Researcher: A phenylalanine on a loop marks this site, on a DUF2778 domain-containing protein from Pseudomonadota.

The target sequence is MSNNLRYSISDEMLYGSIGGKSFSMKAYSGGGRGSTANMELCDLRHWSSQKKAPPAFSRSDRGGPLPPGHYLVNYYGVHEHLGRCAELSQTLTSLLYSDPFSSIGLSVTERSGFFIHGRGPKGSDGCIVPDKATDLRALLDAIESSPSPILLTVYSEGMNAEKIDAARFFGNVG

The starting minibinder is MKDWEKELDKMEEAAIKELKKVYKLRLKKLIKKYKDLDKEKLKELVEKFEKHYEKKLKKIKKFFEIMRRWYARQEKRQ

The predicted pose of the binder on its target:
């Protein structure tokens, strides 16, 4: 049985199934707490050394959402600063085969340290933060108990996982 | 020694070997594709390519560290 989560950047929804249990919850990534995710921080140009993040602390300037692509979801436990959370890592395939230096461009985000965690005093710089603590608790319980790896696909309106992966491999990074 | 630990060591070794293979192939193609570029710019591209490879290697090692932590947690549950 596949364990799959999806996060829609445009809909701000985290959903899918883990161990046959369905999930669907409102969650933000980048922004939150009165801030809006900066969509320019999602594209390939953001993780290029030739692009800088805009100044934070407005609705459009708080770090960007989790970049589109595929991630492996692992139960972390209790993080010193984030509380109970799950850790996100890029897939091995993405790490092995991305190539940001070809003219058809493959890129892997330079950003790191992404988690699924509870609300803090500020918005997110890319971590996925469910709105409701009960939704987070149920999700983390399922992640912790999963006997199989969990794949997370991050996308935005008008994109799909294959197109997002192709854009990461063939996008213009300078 | 635990079976999953040996398997993850084997997979990590294979992944690093594959990354080295991909790196060598793509470096060769990068140099061939941009051979007419100014030599200083080509050197800069090669240096950026090498730094990117180093970052990928660190992320691969981190990936397997995370997987080891996950398997260790599952083993305690059983």
């Amino acid at each position: 049985m596949s364990n799959n989560l999806r996060y829609s950047i445009s809909d701000e929804m985290l959903y899918g199934s883990i161990g046959g249990k369905s999930f669907s919850m409102k969650a933000y990534s980048g922004g939150g707490r009165g801030s809006t995710a900066n969509m320019e921080l999602c594209d390939l140009r953001h993780w290029s050394s030739q692009k800088k993040a805009p100044p934070a602390f407005s609705r459009s300037d708080r770090g960007g959402p989790l970049p589109p692509g595929h991630y492996l979801v692992n139960y972390y436990g209790v993080h010193e600063h984030l509380g109970r959370c799950a850790e996100l890592s890029q897939t091995l395939t993405s790490l092995l085969y991305s190539d940001p230096f070809s003219s058809i461009g493959l890129s892997v985000t330079e950003r790191s340290g992404f988690f699924i965690h509870g609300r803090g005093p500020k918005g997110s710089d890319g971590c996925i933060v469910p709105d409701k603590a009960t939704d987070l608790r149920a999700l983390l319980d399922a992640i912790e108990s999963s006997p199989s790896p969990i794949l997370l696909t991050v996308y935005s309106e008008g994109m799909n996982a294959e197109k997002i992966d192709a854009a990461r491999f063939f996008g213009n990074v300078g | 020694m635990k079976d999953w630990e040996k398997e993850l060591d084997k997979m990590e070794e294979a992944a690093i070997k594959e990354l080295k293979k991909v790196y060598k192939l793509r470096l060769k193609k990068l140099i061939k594709k941009y051979k007419d570029l100014d030599k200083e710019k080509l050197k800069e591209l090669v240096e950026k390519f090498e730094k990117h490879y180093e970052k990928k290697l660190k992320k691969i090692k981190k990936f397997f560290e995370i997987m080891r932590r996950w398997y260790a947690r599952q083993e305690k549950r059983q």

What does Lys48→Tyr do in the binder's second helix?

Modeller: Every structure and binding outcome here is computed, not measured. This mutation is predicted to stabilize the complex greatly, and the variant becomes the parent sequence for further steps. Lys48 only grazes that phenylalanine, target Phe101, whereas tyrosine rests against it and target Leu106 in a shifted pose. A broad ring probably covers this nonpolar patch better than a charged chain.

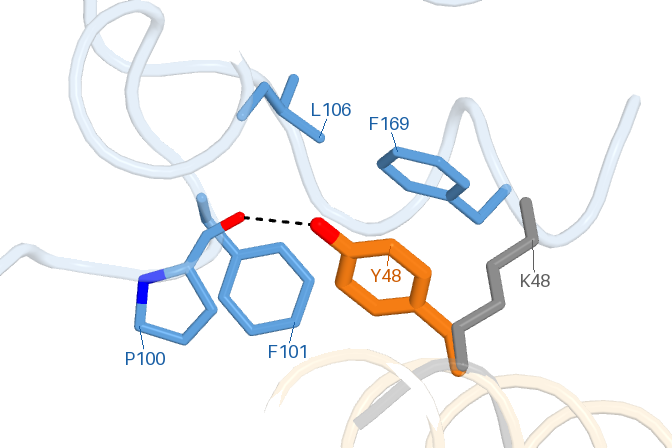
Lys48→Tyr near target Phe101 and Leu106, with the old side chain gray, the new one orange and target residues blue. The close-ups each come from a single predicted structure, whose polar contacts are dashed; the text counts only contacts that most of the models share.

Researcher: What about Phe63→Ala with Phe64→His, further along that helix?

Modeller: The predicted effect is strongly negative. Both phenylalanines meet target Leu92, and Phe63 also reaches target Leu72. The variant cannot be placed reliably, perhaps because a tiny side chain and a polar ring cover leucines poorly.

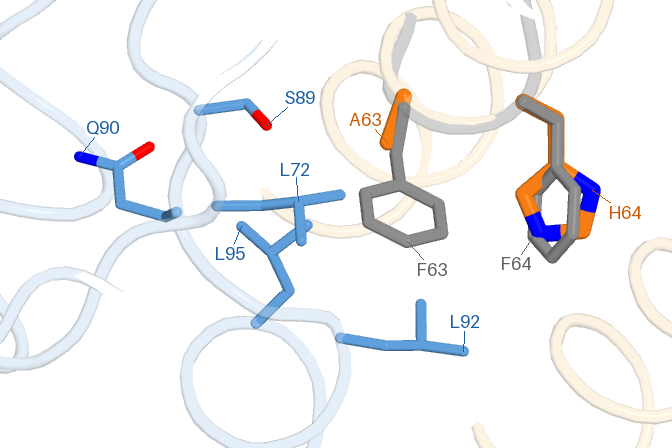
Phe63→Ala and Phe64→His on the earlier pose, near target Leu72 and Leu92.

Researcher: And Lys41→Thr, Glu44→Lys and Tyr48→Asn in the same helix?

Modeller: They are predicted to destabilize the complex greatly. Position 41 has no lasting contact either way, and position 44 loses a faint one with target Phe170. The pose moves, and Asn48 merely brushes target Phe101, making the lost ring a likely cause.

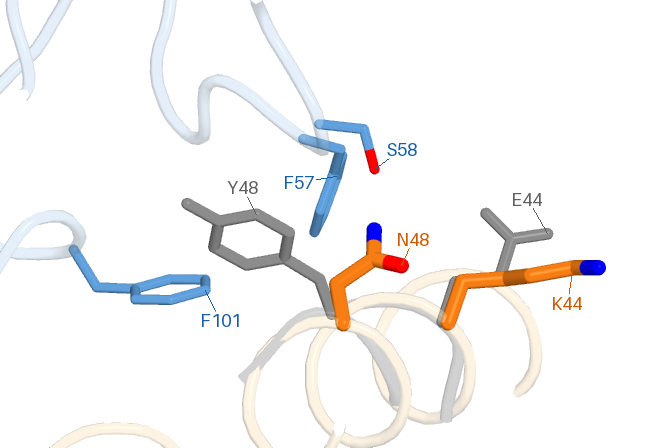
Tyr48→Asn and Glu44→Lys with target Phe57, Ser58 and Phe101.

Researcher: How does Phe63→Tyr fare alone?

Modeller: Its predicted effect is neutral, so the parent sequence stays. Either ring lies against target Leu72 and Leu92, and the added hydroxyl seems tolerated.

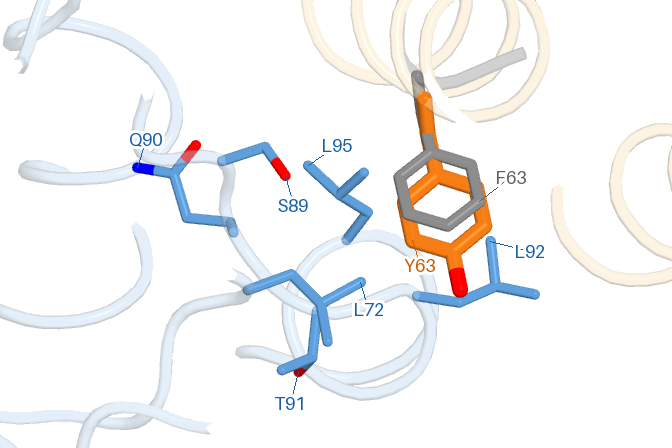
Phe63→Tyr beside target Leu72 and Leu92.

Researcher: Take Leu37→Arg, in the binder's loop, with Tyr48→Arg.

Modeller: That step is strongly negative in the predictions. Neither residue at 37 engages the target. Arg48 only skims target Phe101 and Leu106, and binder Leu30 and Leu45 come off that phenylalanine. Length apparently cannot replace an aromatic face.

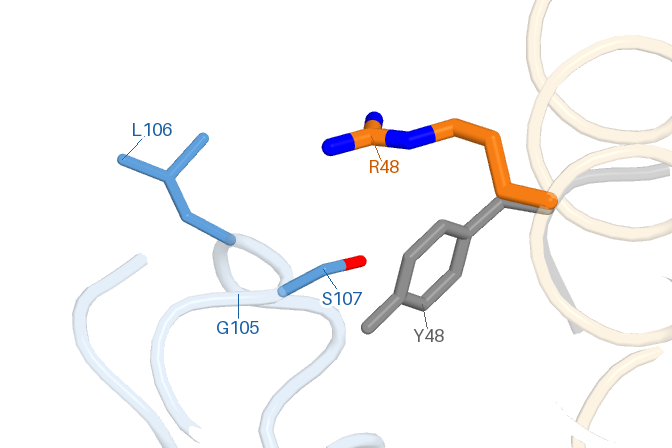
Tyr48→Arg near target Gly105, Leu106 and Ser107.

Researcher: What happens with Lys56→Pro, midway along the second helix?

Modeller: A large destabilization is predicted. Lysine lies along target Leu95 and Thr109 and hydrogen-bonds to target Ser98. Proline hardly reaches the first two, loses the hydrogen bonding and may bend the helix.

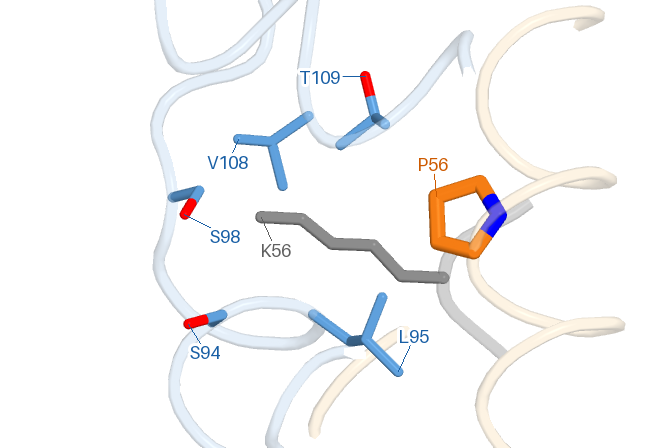
Lys56→Pro beside target Leu95, Ser98 and Thr109.

Researcher: And Glu18→Arg and Arg26→Gln in the first helix, with Ile60→Lys in the second?

Modeller: Their predicted effect is strongly negative. In the parent sequence, Glu18 and Arg26 hydrogen-bond to target Tyr97, while Ile60 sits against target Leu92 and Leu95. Burying a charge among leucines could be costly, but the variant has no dependable pose and no mutation is isolated.

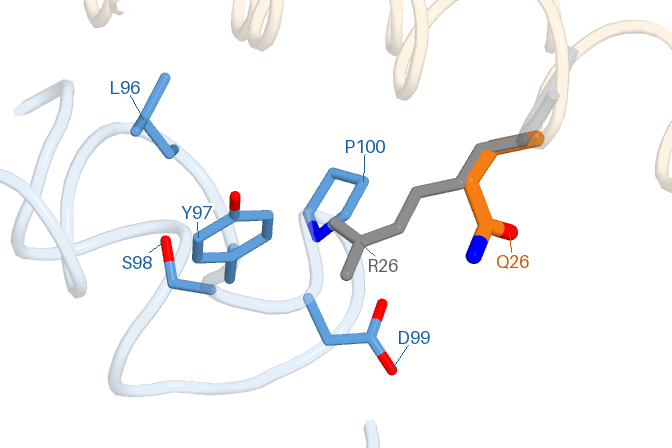
Arg26→Gln on the earlier pose, near target Tyr97, Ser98 and Asp99.

Researcher: What of Arg26→Val with the second-helix mutations Leu42→Ile and Lys59→Arg?

Modeller: The complex is predicted to be much less stable. Val26 touches target Asp99 but gives up arginine's hydrogen bonds to the backbone of target Tyr97 and Ser98. That may be the main cost, since position 42 has no steady partner and Arg59 still bonds to target Gln90 and the target's backbone.

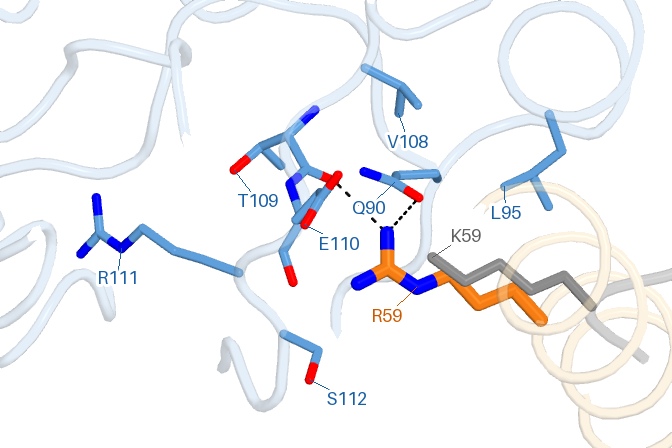
Lys59→Arg near target Gln90, Leu95, Thr109 and Glu110.

Researcher: How about Ala15→Leu and Glu18→Asp in the first helix?

Modeller: A large negative effect is predicted. Ala15 nestles against target Leu92, and Glu18 reaches target Leu96 and Tyr97. Leucine might crowd the interface and aspartate fall short, though the variant's placement is too uncertain to tell.

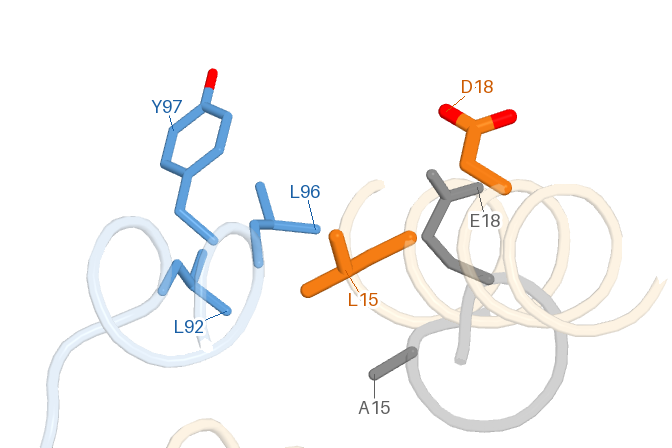
Ala15→Leu and Glu18→Asp with target Leu92, Leu96 and Tyr97.

Researcher: And Leu37→Phe, Leu42→Phe and Leu45→His, in and just after the binder's loop?

Modeller: They are predicted to destabilize the complex. Positions 37 and 42 still lack steady partners. Leu45 spans target Phe101 and Phe170, whereas histidine keeps only the former, perhaps being too polar for this aromatic patch.

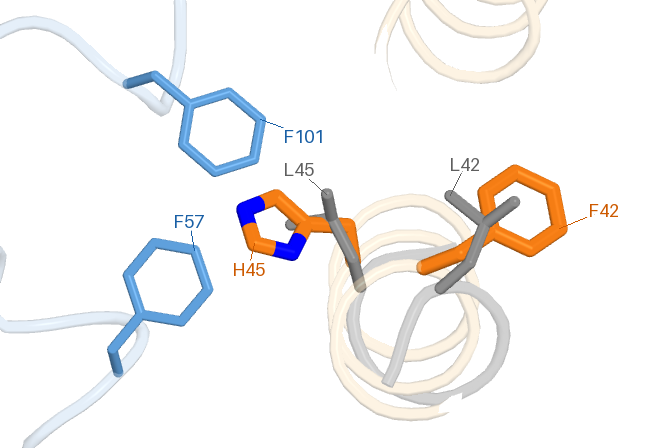
Leu45→His and Leu42→Phe with target Phe57 and Phe101.

Researcher: What do Leu45→Phe, Phe49→Tyr and Ile66→Tyr do along the second helix?

Modeller: The predicted effect is strongly negative. Binder Leu45 and Phe49 both touch target Phe101, and Ile66 meets target Asn74 and Glu87. Every replacement is larger, so crowding is plausible, but no trustworthy pose emerges to show it.

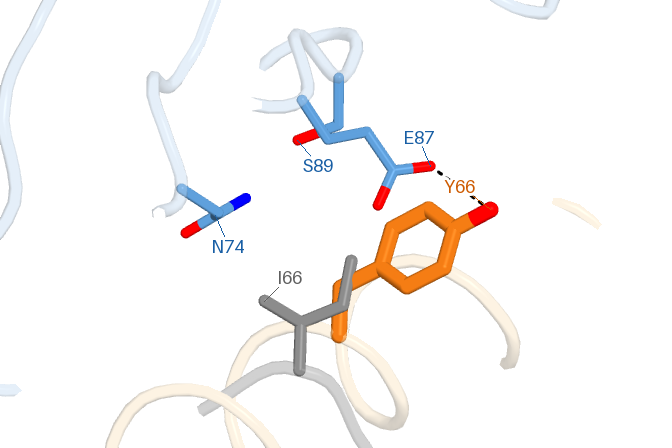
Ile66→Tyr near target Asn74, Glu87 and Ser89.

Researcher: Consider Ala15→Leu with Arg73→Lys and Arg77→Met near the binder's C-terminus.

Modeller: This step is predicted to destabilize the complex greatly. The arginines hydrogen-bond to the backbone of target Tyr75 and Glu144 respectively, which methionine's side chain cannot do. Neither Leu15 variant settles into a reliable pose, hinting at limited room beside target Leu92, although each carries other mutations.

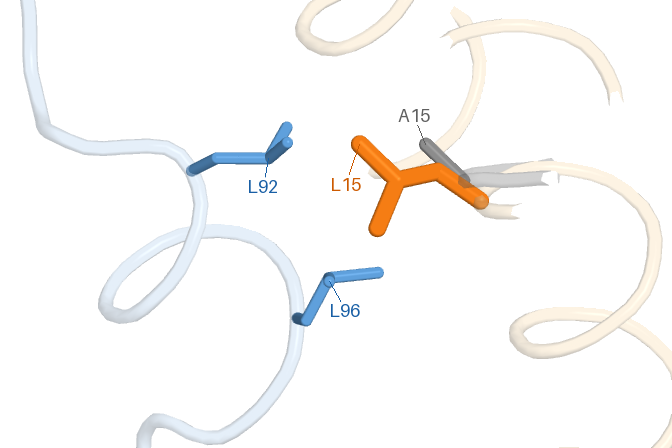
Ala15→Leu on the earlier pose, beside target Leu92 and Leu96.

Researcher: And Val22→Phe and Tyr34→Met in the first helix, with Lys56→Asn?

Modeller: The prediction is sharply negative. Val22 contacts target Tyr97, Tyr34 contacts target Ala166, and Lys56 bonds to target Ser98. Asparagine may be too short for that role, but without a credible pose the cause stays open.

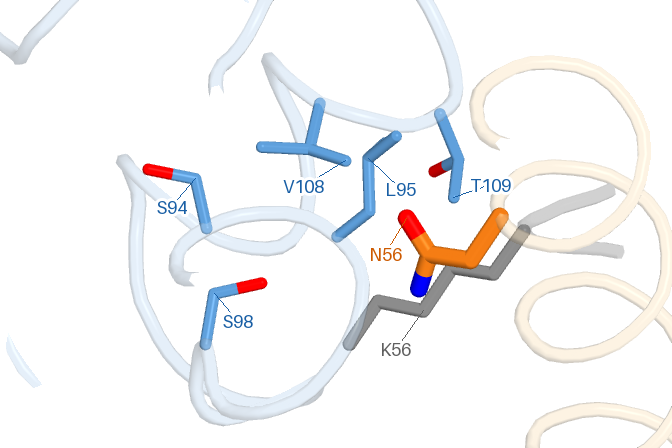
Lys56→Asn on the earlier pose, near target Leu95, Ser98 and Thr109.

Researcher: What about His52→Phe and Trp70→Phe in the second helix?

Modeller: They are predicted to stabilize the complex, and both join the parent sequence. Phe52 keeps histidine's contacts with target Pro100 and Thr109 and adds target Asp99, Val108 and Glu110, suggesting that a nonpolar ring fills this loop better. Position 70 moves from target Pro147 to Ser148 and Pro149. Either mutation could supply the gain.

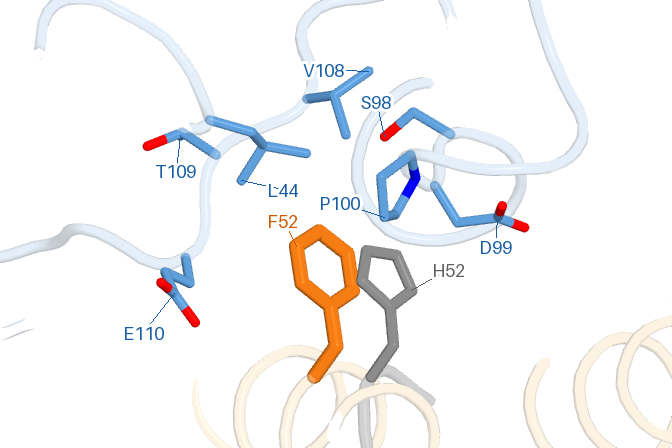
His52→Phe among target Asp99, Pro100, Val108, Thr109 and Glu110.

Researcher: How does Lys56→Arg fare with Phe63→Tyr?

Modeller: Predicted stability is essentially unchanged, and neither is kept. Arg56 preserves lysine's bonds to the backbone of target Leu95 and Ser98 and also reaches target Ser94, while Tyr63 meets the same leucines as before. Extra hydrogen bonds need not bring a net gain.

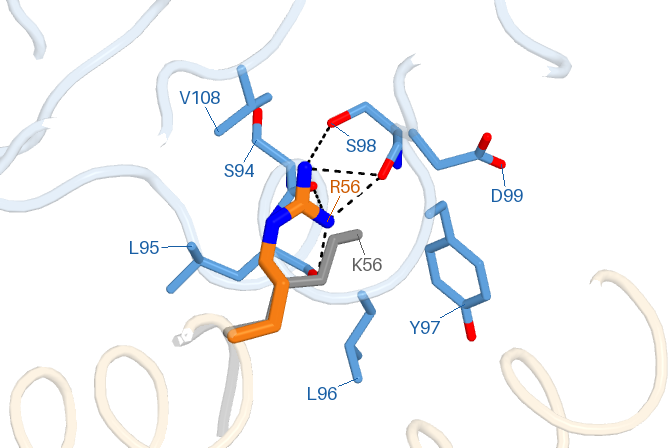
Lys56→Arg beside target Ser94, Leu95 and Ser98.

Researcher: And Tyr48→Arg with Lys62→Phe on that helix?

Modeller: The predicted effect is negative. Tyr48 now lies against target Phe101, Glu110 and Phe169, and arginine holds none of them. Phe62 trades a salt bridge with target Glu87 for packing against it and target Ser89. The missing tyrosine fits earlier steps, though both mutations may contribute.

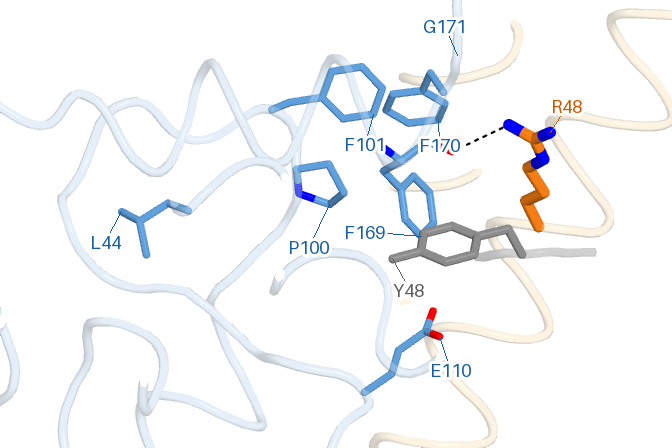
Tyr48→Arg near target Phe101, Glu110 and Phe169.

Researcher: What of Phe63→Tyr, Ile66→Met and Arg77→Lys, toward that helix's end?

Modeller: Their predicted effect is positive, and all three enter the parent sequence. Met66 keeps isoleucine's contacts with target Asn74 and Glu87 and adds target Leu72 and Ser89, while its backbone hydrogen-bonds to that asparagine. Tyr63 gains target Leu95, and Lys77 retains only the bond to target Glu144's backbone. Flexible methionine may fit these strands better, but its share is not isolated.

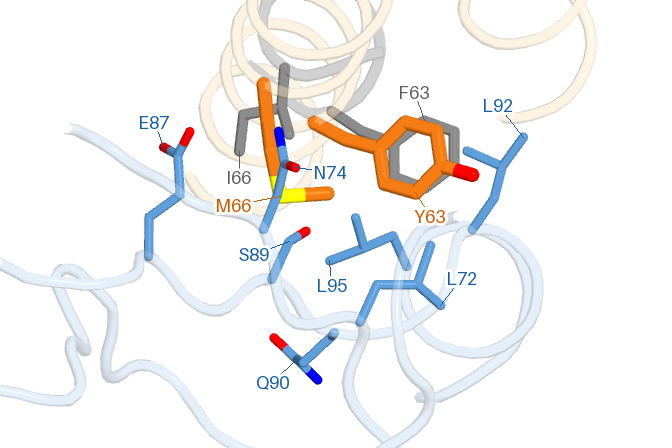
Phe63→Tyr and Ile66→Met with target Leu72, Asn74, Glu87 and Leu95.

Researcher: And Glu44→Gln, early in the second helix?

Modeller: No appreciable effect is predicted, so glutamate stays. Both side chains lean on target Phe170, suggesting that the negative charge matters little.

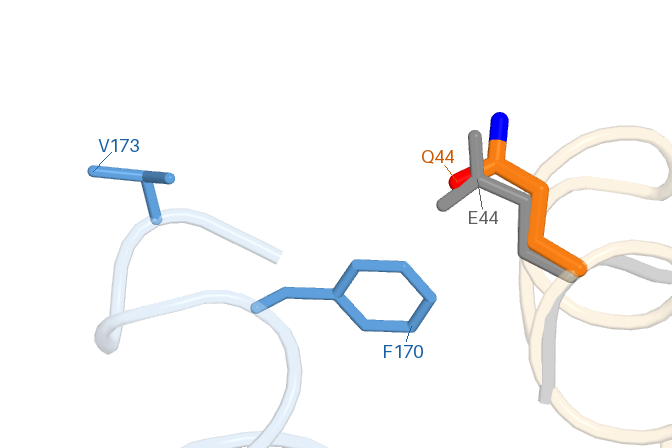
Glu44→Gln near target Phe170 and Val173.

Researcher: Which design comes out best overall?

Modeller: The one carrying Lys48→Tyr, His52→Phe, Phe63→Tyr, Ile66→Met, Trp70→Phe and Arg77→Lys. Its interface is confidently modelled, and its complex is predicted to be far more stable than the starting one.

Its sequence is MKDWEKELDKMEEAAIKELKKVYKLRLKKLIKKYKDLDKEKLKELVEYFEKFYEKKLKKIKKYFEMMRRFYARQEKKQ

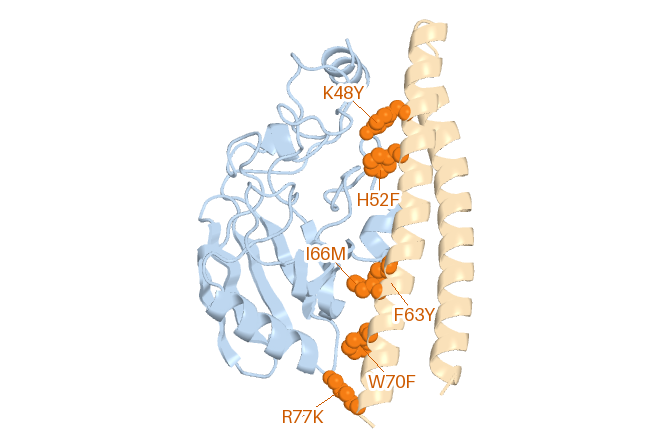
The whole final complex, with the target pale blue, the binder pale orange and side chains that differ from the start as orange spheres.

Researcher: What does this target want from a binder?

Modeller: The predictions favor nonpolar cover around target Phe101, most clearly from binder Tyr48, alongside Leu45, Phe49 and Phe52. For target Leu72, Leu92 and Leu95, they favor an aromatic ring at binder position 63, with hydrophobic residues at 60 and 64. Binder Met66 and Phe70 extend that surface, though both are supported only in combinations. Long hydrogen-bond donors, arginine at binder position 26 and lysine or arginine at 56, suit the target backbone around Tyr97 and Ser98.

The predictions disfavor lysine, arginine or asparagine at binder position 48, and proline at 56. Less certainly, the combined steps argue against bulk at 15, a charge at 60 and removing the ring at 63.